# Designing a minibinder for a Bacillota thioesterase

A methionine, greasy and flexible, sits on a strand of the target, a thioesterase family protein from a Bacillota bacterium. The starting 69-residue minibinder lays a strand alongside it and reaches the surrounding surface with two helices and another strand.

Target: MQPRPHTDLKVGMCGEARITVREEDTANAYGAEGIYVYATPALVGLIESAAQEAVKGHLSEGWGTVGMEIKLKHLAPTPVGMQVVAKAVLQEIDGRRLVYSFEAFDEKEQIAVGVHQRYIVNMERFNQRAQCQPAGKGEEKGG

Starting binder: MDSFAEEALREAMEELNRRLAEGRREVELEFFYNGYPVMSVYIRLNPDSIDVYISIDRRFLEELDEEEQ

A model of the two together, with the target as the first chain:
């Protein structure tokens, strides 16, 4: 049985995700030894969670989204112990491609802004493909 | 894919941190699957922000659609 990937997605749907920053979420855990502020990679993950929340319950059973693109400005550092909230708004639907705008805030100020794209996938097939995908080192992009 | 993107972003951040000692403030890496560049990760450290651009080749995802049929 191959139901349609989604049933009632609409532009304007929004989602939110929160975290209280822990030491394992800091730049120190991502190779910036001694730098104990919220890491940009962890913030990307929170933004992805907010975007997933925006469409939660509006995808057919067995279907989800995976990240396709992000353009992010990380504007301010956030110390351990402070809460961060990411908010994402669905701005465009193009078949299986979803475009979101997002912002994030800590308890003091806005700390992120940008645009994020996700792709609707069958989760069983995606997980099978992901288990088989090659692990590769990044290569310097030619100038 | 989120897991793949997280590993790529971690690798790029580690490389950027190494480059800071050389006075460089940006990194751009490509990741390959079967000879195709599947993912690009760009990070730049500015005085007032860290800018990140990550993209995945749409064809990589579209192949999953073809497998569904």
């Amino acid at each position: 049985m191959q139901p349609r990937p989604h049933t009632d997605l609409k532009v304007g749907m929004c989602g939110e995700a929160r975290i209280t920053v822990r030491e394992e979420d800091t730049a120190n855990a991502y190779g910036a030894e001694g730098i104990y502020v919220y890491a940009t990679p962890a913030l990307v993950g929170l933004i992805e969670s907010a975007a997933q929340e925006a469409v939660k319950g509006h995808l057919s059973e067995g279907w989800g989204t995976v990240g396709m693109e992000i353009k992010l400005k990380h504007l301010a550092p956030t110390p351990v112990g402070m809460q961060v909230v990411a908010k994402a708004v669905l701005q465009e639907i193009d078949g299986r491609r979803l475009v979101y705008s997002f912002e994030a805030f800590d308890e003091k100020e806005q700390i992120a802004v940008g645009v994020h794209q996700r792709y609707i996938v069958n989760m069983e097939r995606f997980n099978q493909r992901a288990q088989c995908q090659p692990a590769g080192k990044g290569e310097e992009k030619g100038g | 894919m989120d897991s793949f993107a997280e590993e790529a972003l971690r690798e790029a951040m580690e490389e950027l941190n190494r480059r800071l000692a050389e006075g460089r403030r940006e990194v751009e890496l490509e990741f390959f699957y079967n000879g195709y560049p599947v993912m690009s990760v760009y990070i730049r450290l500015n005085p007032d922000s860290i800018d990140v651009y990550i993209s995945i080749d749409r064809r990589f995802l579209e192949e999953l659609d073809e497998e569904e049929q």

All structures and outcomes here are computed predictions, and none has been checked by experiment. Each design is compared with the baseline, the best design so far.

## 1. S40H

What does S40H do in the binder's second strand?

Prediction: It is tolerated. Serine only grazes target K141, whereas the larger histidine rests against it, but the added contact brings no advantage.

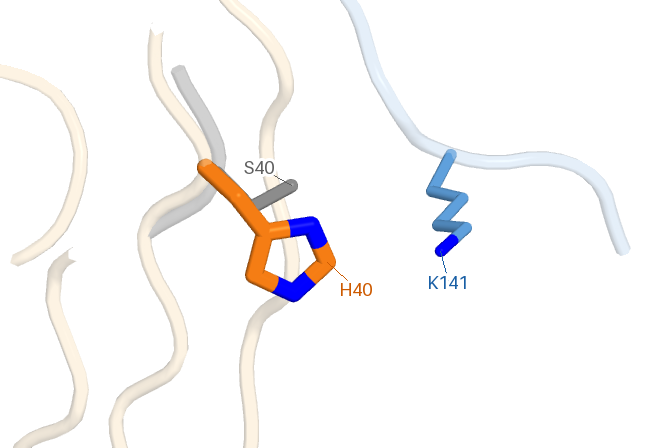
S40H beside target K141, with the old side chain gray, the new one orange and target residues blue. In every panel, a dashed line is a polar contact in that particular model; the description keeps to bonds found in a majority of the models.

## 2. F60Q

How does F60Q fare in the binder's second helix?

Prediction: The ranking holds steady. Phenylalanine lies against target R129, while glutamine hydrogen-bonds to target Q133. The polar contact may offset the lost packing.

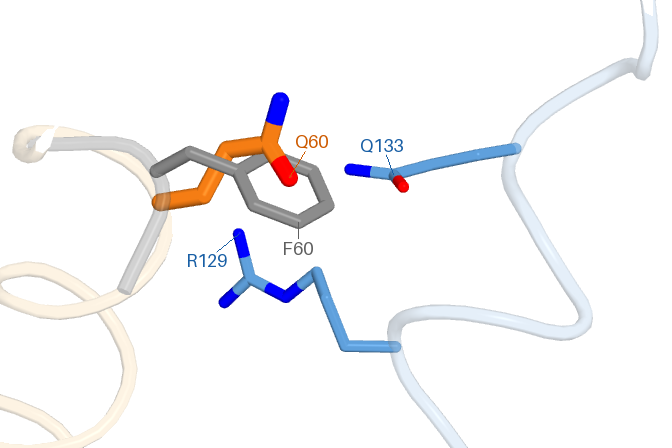
F60Q with target R129 and Q133.

## 3. F60M

What about F60M at the same position?

Prediction: This too is tolerated. Methionine only brushes target R129 and Q133. Together with F60Q, this suggests that the ring's packing on R129 contributes little.

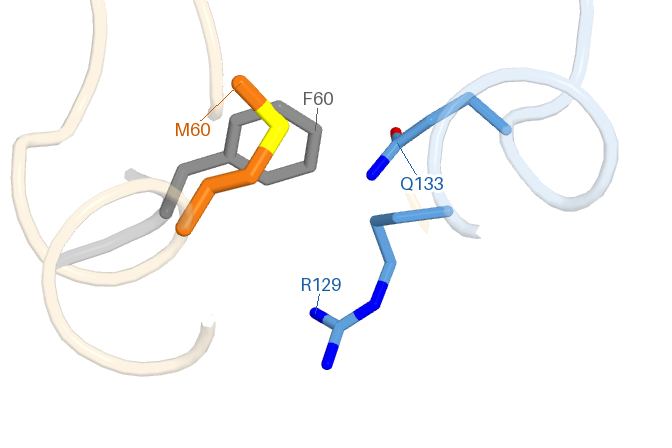
F60M with target R129 and Q133.

## 4. E68D

What follows from E68D in the binder's tail?

Prediction: The design ranks level with the baseline. The shorter acid leaves target W63 but keeps the salt bridge to target R96, adds one to R125 and makes a backbone hydrogen bond to Q2. Either acid seems to suit these arginines.

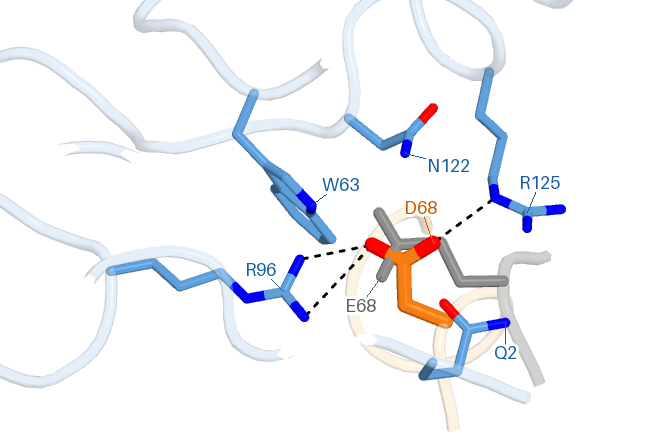
E68D among target Q2, W63, R96, N122 and R125.

## 5. R19L

How does R19L affect the binder's first helix?

Prediction: It is neutral. Leucine cannot keep arginine's salt bridge to target E140. Binder R24 takes up that pairing and binder L29 settles against E140, which may compensate.

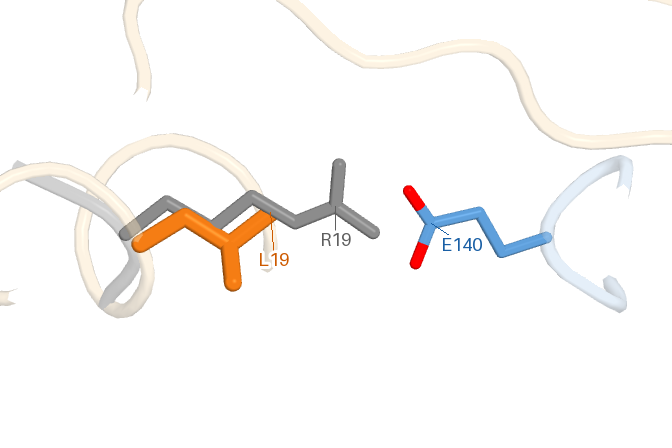
R19L near target E140.

## 6. D65L

What happens with D65L at the end of the binder's second helix?

Prediction: The ranking barely moves. Aspartate forms a salt bridge with target R96 and a hydrogen bond with Y119. Leucine instead nestles against target Y119, V121 and F126. This mixed surface apparently accommodates either charge or hydrophobic bulk.

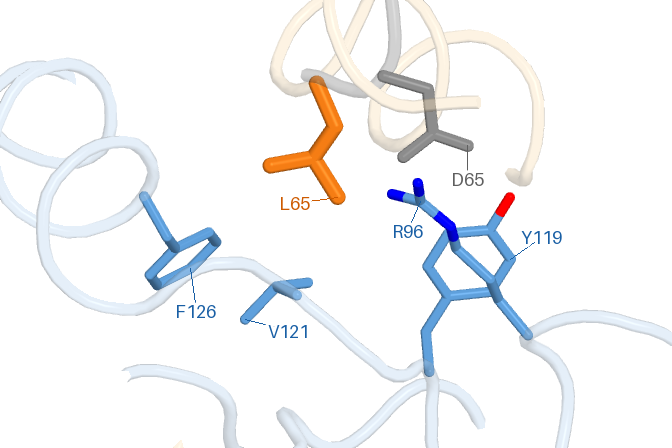
D65L with target R96, Y119, V121 and F126.

## 7. N17R

Where does N17R, in the binder's first helix, rank?

Prediction: About even with the baseline. Both residues touch target A32 and hydrogen-bond to the backbone of G31, and arginine also reaches the backbone of Y30. Binder R18 ends up near the like-charged target K137, possibly cancelling any benefit.

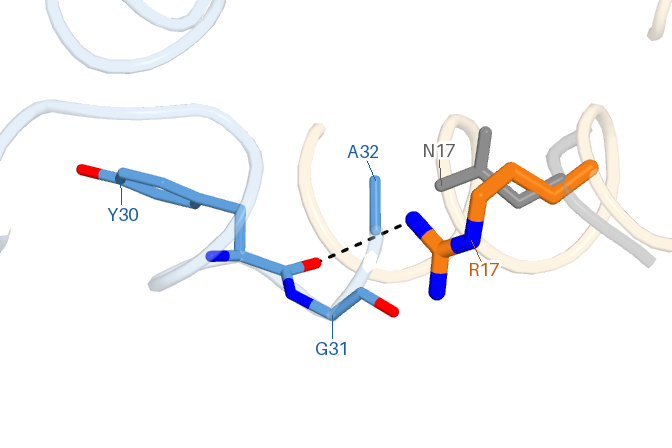
N17R beside target Y30, G31 and A32.

## 8. F4W

What does F4W do near the binder's N-terminus?

Prediction: It is tolerated. Phenylalanine leans on target Q133, but the bulkier tryptophan finds no lasting partner. Elsewhere, binder L61 picks up target V66.

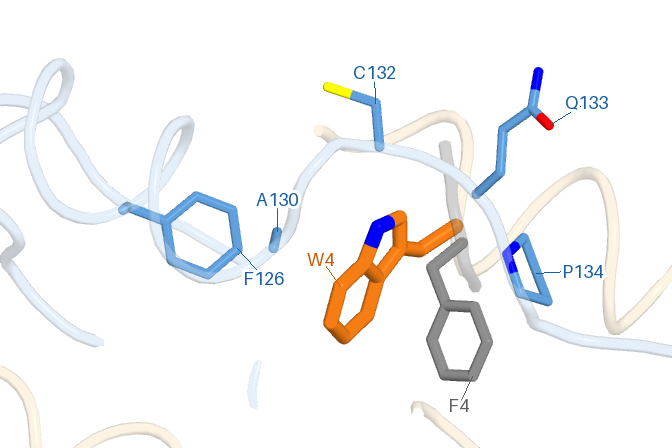
F4W near target F126, A130, C132, Q133 and P134.

## 9. E30K

How does the charge reversal E30K fare in the binder's first strand?

Prediction: It ranks neither better nor worse. The backbone pairing with target E139 and packing on K141 fade, and binder E28 loses its backbone bond to K141. This stretch may matter little, or new hydrogen bonds from binder S3 to target E48 and binder F60 to target R129 may compensate.

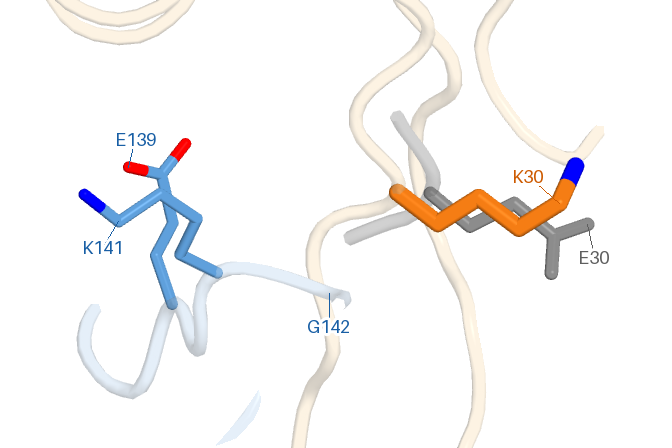
E30K with target E139, K141 and G142.

## 10. N17H

What does N17H change in the binder's first helix?

Prediction: The ranking stays much the same. Histidine keeps the contact with target A32 but drops the hydrogen bond to G31. As with N17R, the outcome appears insensitive to hydrogen bonding at this loop.

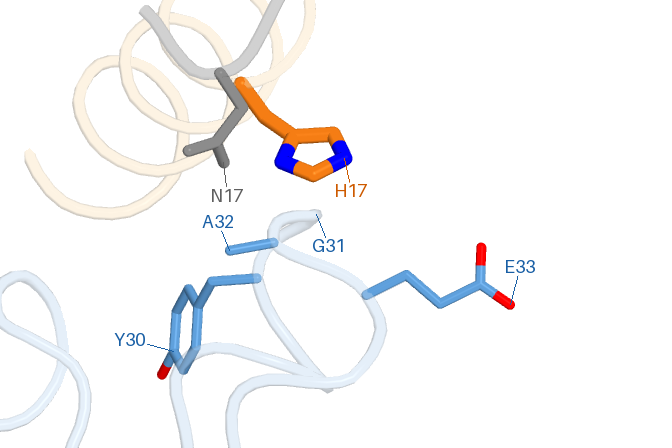
N17H beside target Y30, G31, A32 and E33.

## 11. I50S

What is the effect of I50S in the binder's third strand?

Prediction: It is damaging, and the baseline stands. The backbone hydrogen bond to target H74 survives, and binder S49 even gains contact with target L75, so the contacts do not explain the drop. Branched, hydrophobic isoleucine may support the strand better than small, polar serine.

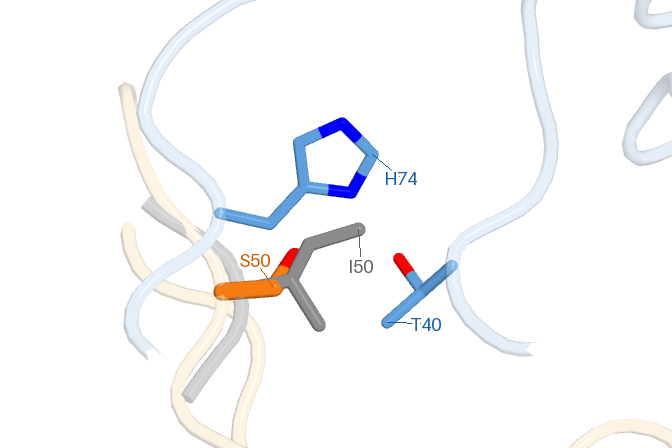
I50S with target T40 and H74.

## 12. E62R

How does E62R fare in the binder's second helix?

Prediction: The reversal is neutral. Both side chains merely skim target Y119, so charge here probably matters little. Binder D65 shifts toward target V121 and N122, and binder E63 loses its salt bridge to target R129.

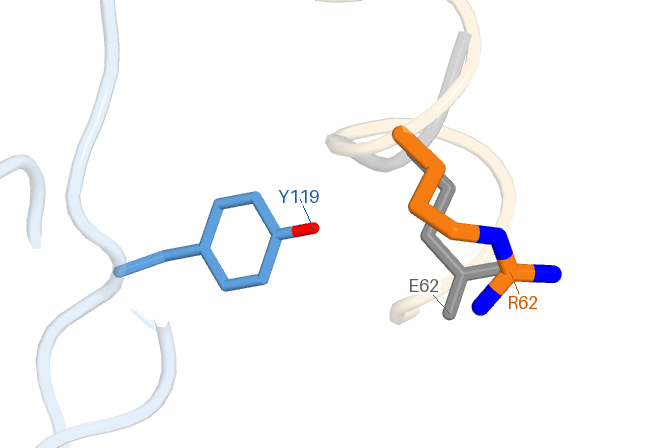
E62R near target Y119.

## 13. E67M

What comes of E67M in the binder's tail?

Prediction: The design ties with the baseline. The salt bridge to target R129 and backbone hydrogen bond to R125 both disappear. Water competes for exposed polar groups, which may make such bonds cheap to lose.

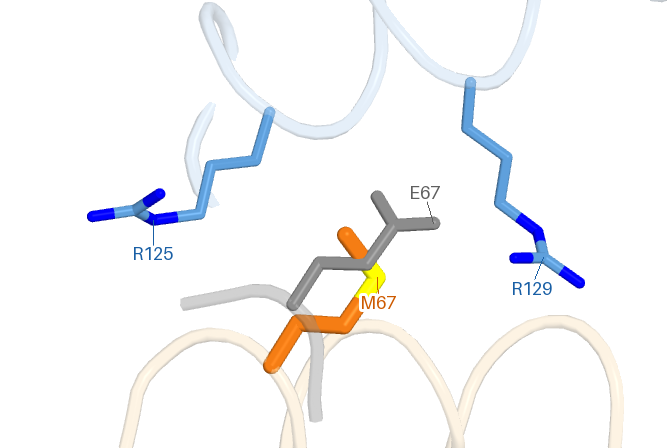
E67M with target R125 and R129.

## 14. I56L

Where does I56L, in the binder's third strand, rank?

Prediction: Alongside the baseline. Leucine preserves the backbone pairing with target M68 and adds packing against it. A similarly sized hydrophobic residue seems to fit without offering more.

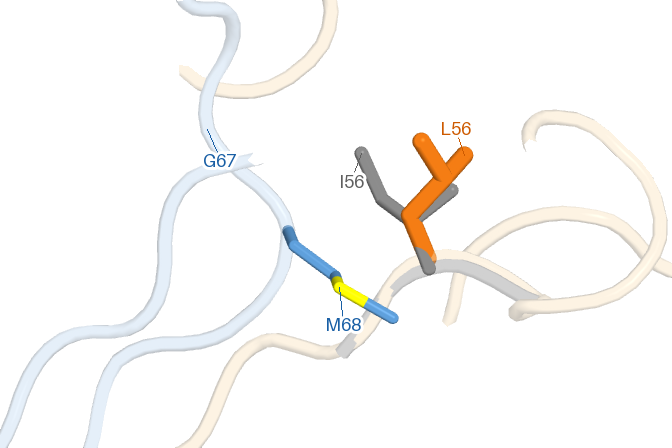
I56L beside target G67 and M68.

## 15. E62I

What does E62I do in the binder's second helix?

Prediction: It is tolerated. Isoleucine packs against target Y119, which glutamate hardly reaches, while binder D65 loses its hydrogen bond to that tyrosine. Acidic, basic and hydrophobic residues thus rank alike here.

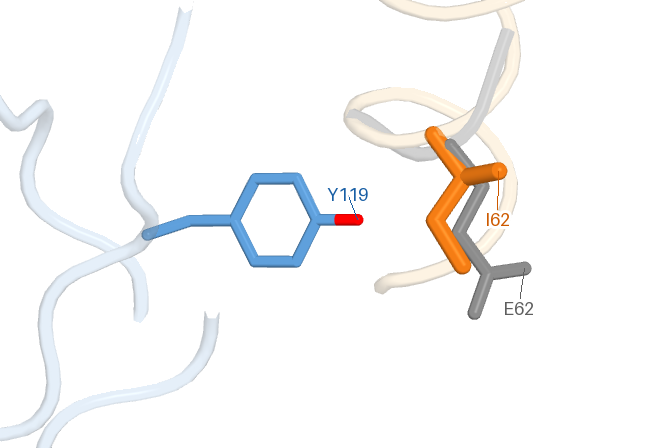
E62I near target Y119.

## 16. F4L

How does F4L fare at the start of the binder's first helix?

Prediction: The ranking is essentially unchanged. Like tryptophan, leucine loses the contact with target Q133 and finds no stable replacement, suggesting that this contact is dispensable.

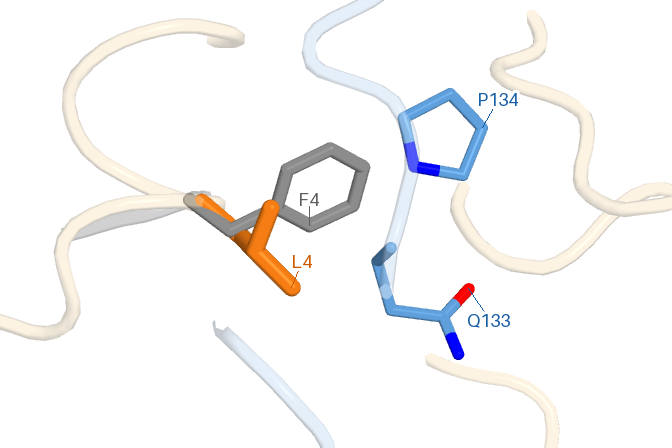
F4L near target Q133 and P134.

## 17. E63Y

What follows from E63Y in the binder's second helix?

Prediction: The design ranks better and becomes the baseline. Glutamate's packing and salt bridge with target R129 give way to a backbone hydrogen bond with that residue. Binder D65 moves from target R96 and Y119 toward V121 and N122, and binder Y33 from target Q133 to C132. Similar shifts accompany the neutral E62R, so the contacts leave the gain largely unexplained.

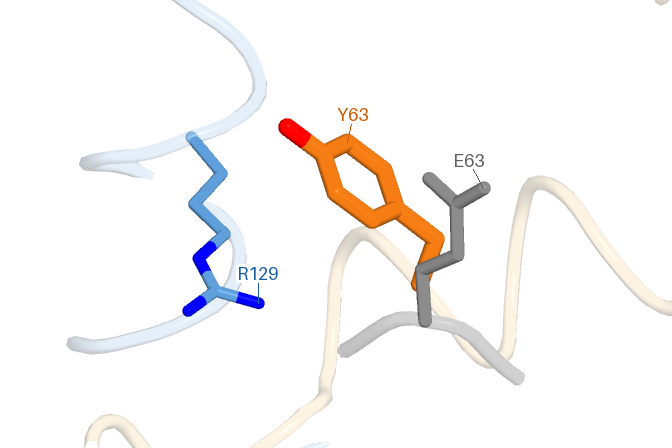
E63Y beside target R129.

## 18. A5L

With Y63 in place, what does A5L do in the binder's first helix?

Prediction: It is advantageous and is carried forward. Alanine makes no lasting contact, whereas leucine reaches target E48, G67 and I70. Binder E6 and L9 also gain packing on target P41 and T40, respectively. Leucine plausibly fills a gap between the target's helix and strand, outweighing the approach of binder E6 to the like-charged target E48.

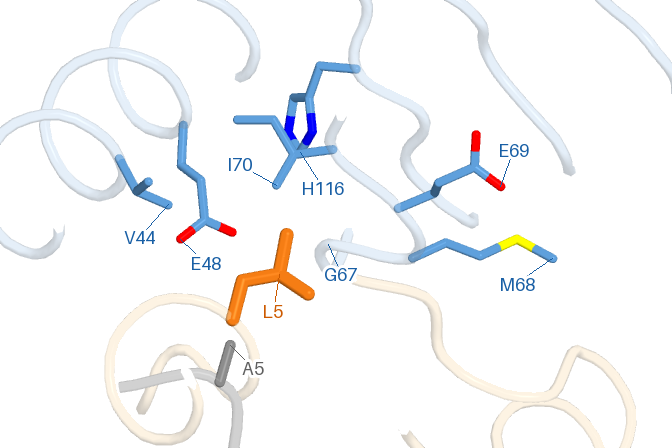
A5L among target V44, E48, G67, M68, E69, I70 and H116.

## The resulting binder

The best design is A5L+E63Y, which ranks better than the start and has a confidently predicted interface.

Final binder: MDSFLEEALREAMEELNRRLAEGRREVELEFFYNGYPVMSVYIRLNPDSIDVYISIDRRFLEYLDEEEQ

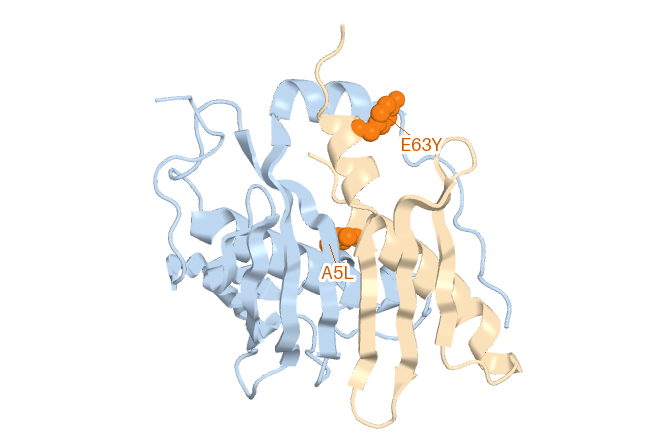
The final complex, with the target pale blue, the binder pale orange and the mutated side chains as orange spheres.

## What the predictions favor

The modelled interface centers on strand pairing: binder I50, V52, I54 and I56 bond through their backbones to target H74, L72, I70 and M68. The predictions favor keeping these positions hydrophobic, with isoleucine over serine at 50 and either isoleucine or leucine at 56. Positions 52 and 54 are not varied in these designs.

In the binder's first helix, they favor leucine over alanine at 5, reaching target I70, while binder L9 and M13 cover target P41. In the second helix, they favor tyrosine over glutamate at 63, near target R129, for reasons that remain unclear. Binder L61 and L64, also unvaried, supply hydrophobic contact around target F126.

Binder positions 4, 17, 19, 30, 40, 60, 62, 65, 67 and 68 accept the substitutions tried without gain. The predictions argue against a small polar residue at 50, and against assuming that an extra peripheral salt bridge or hydrogen bond makes a better design.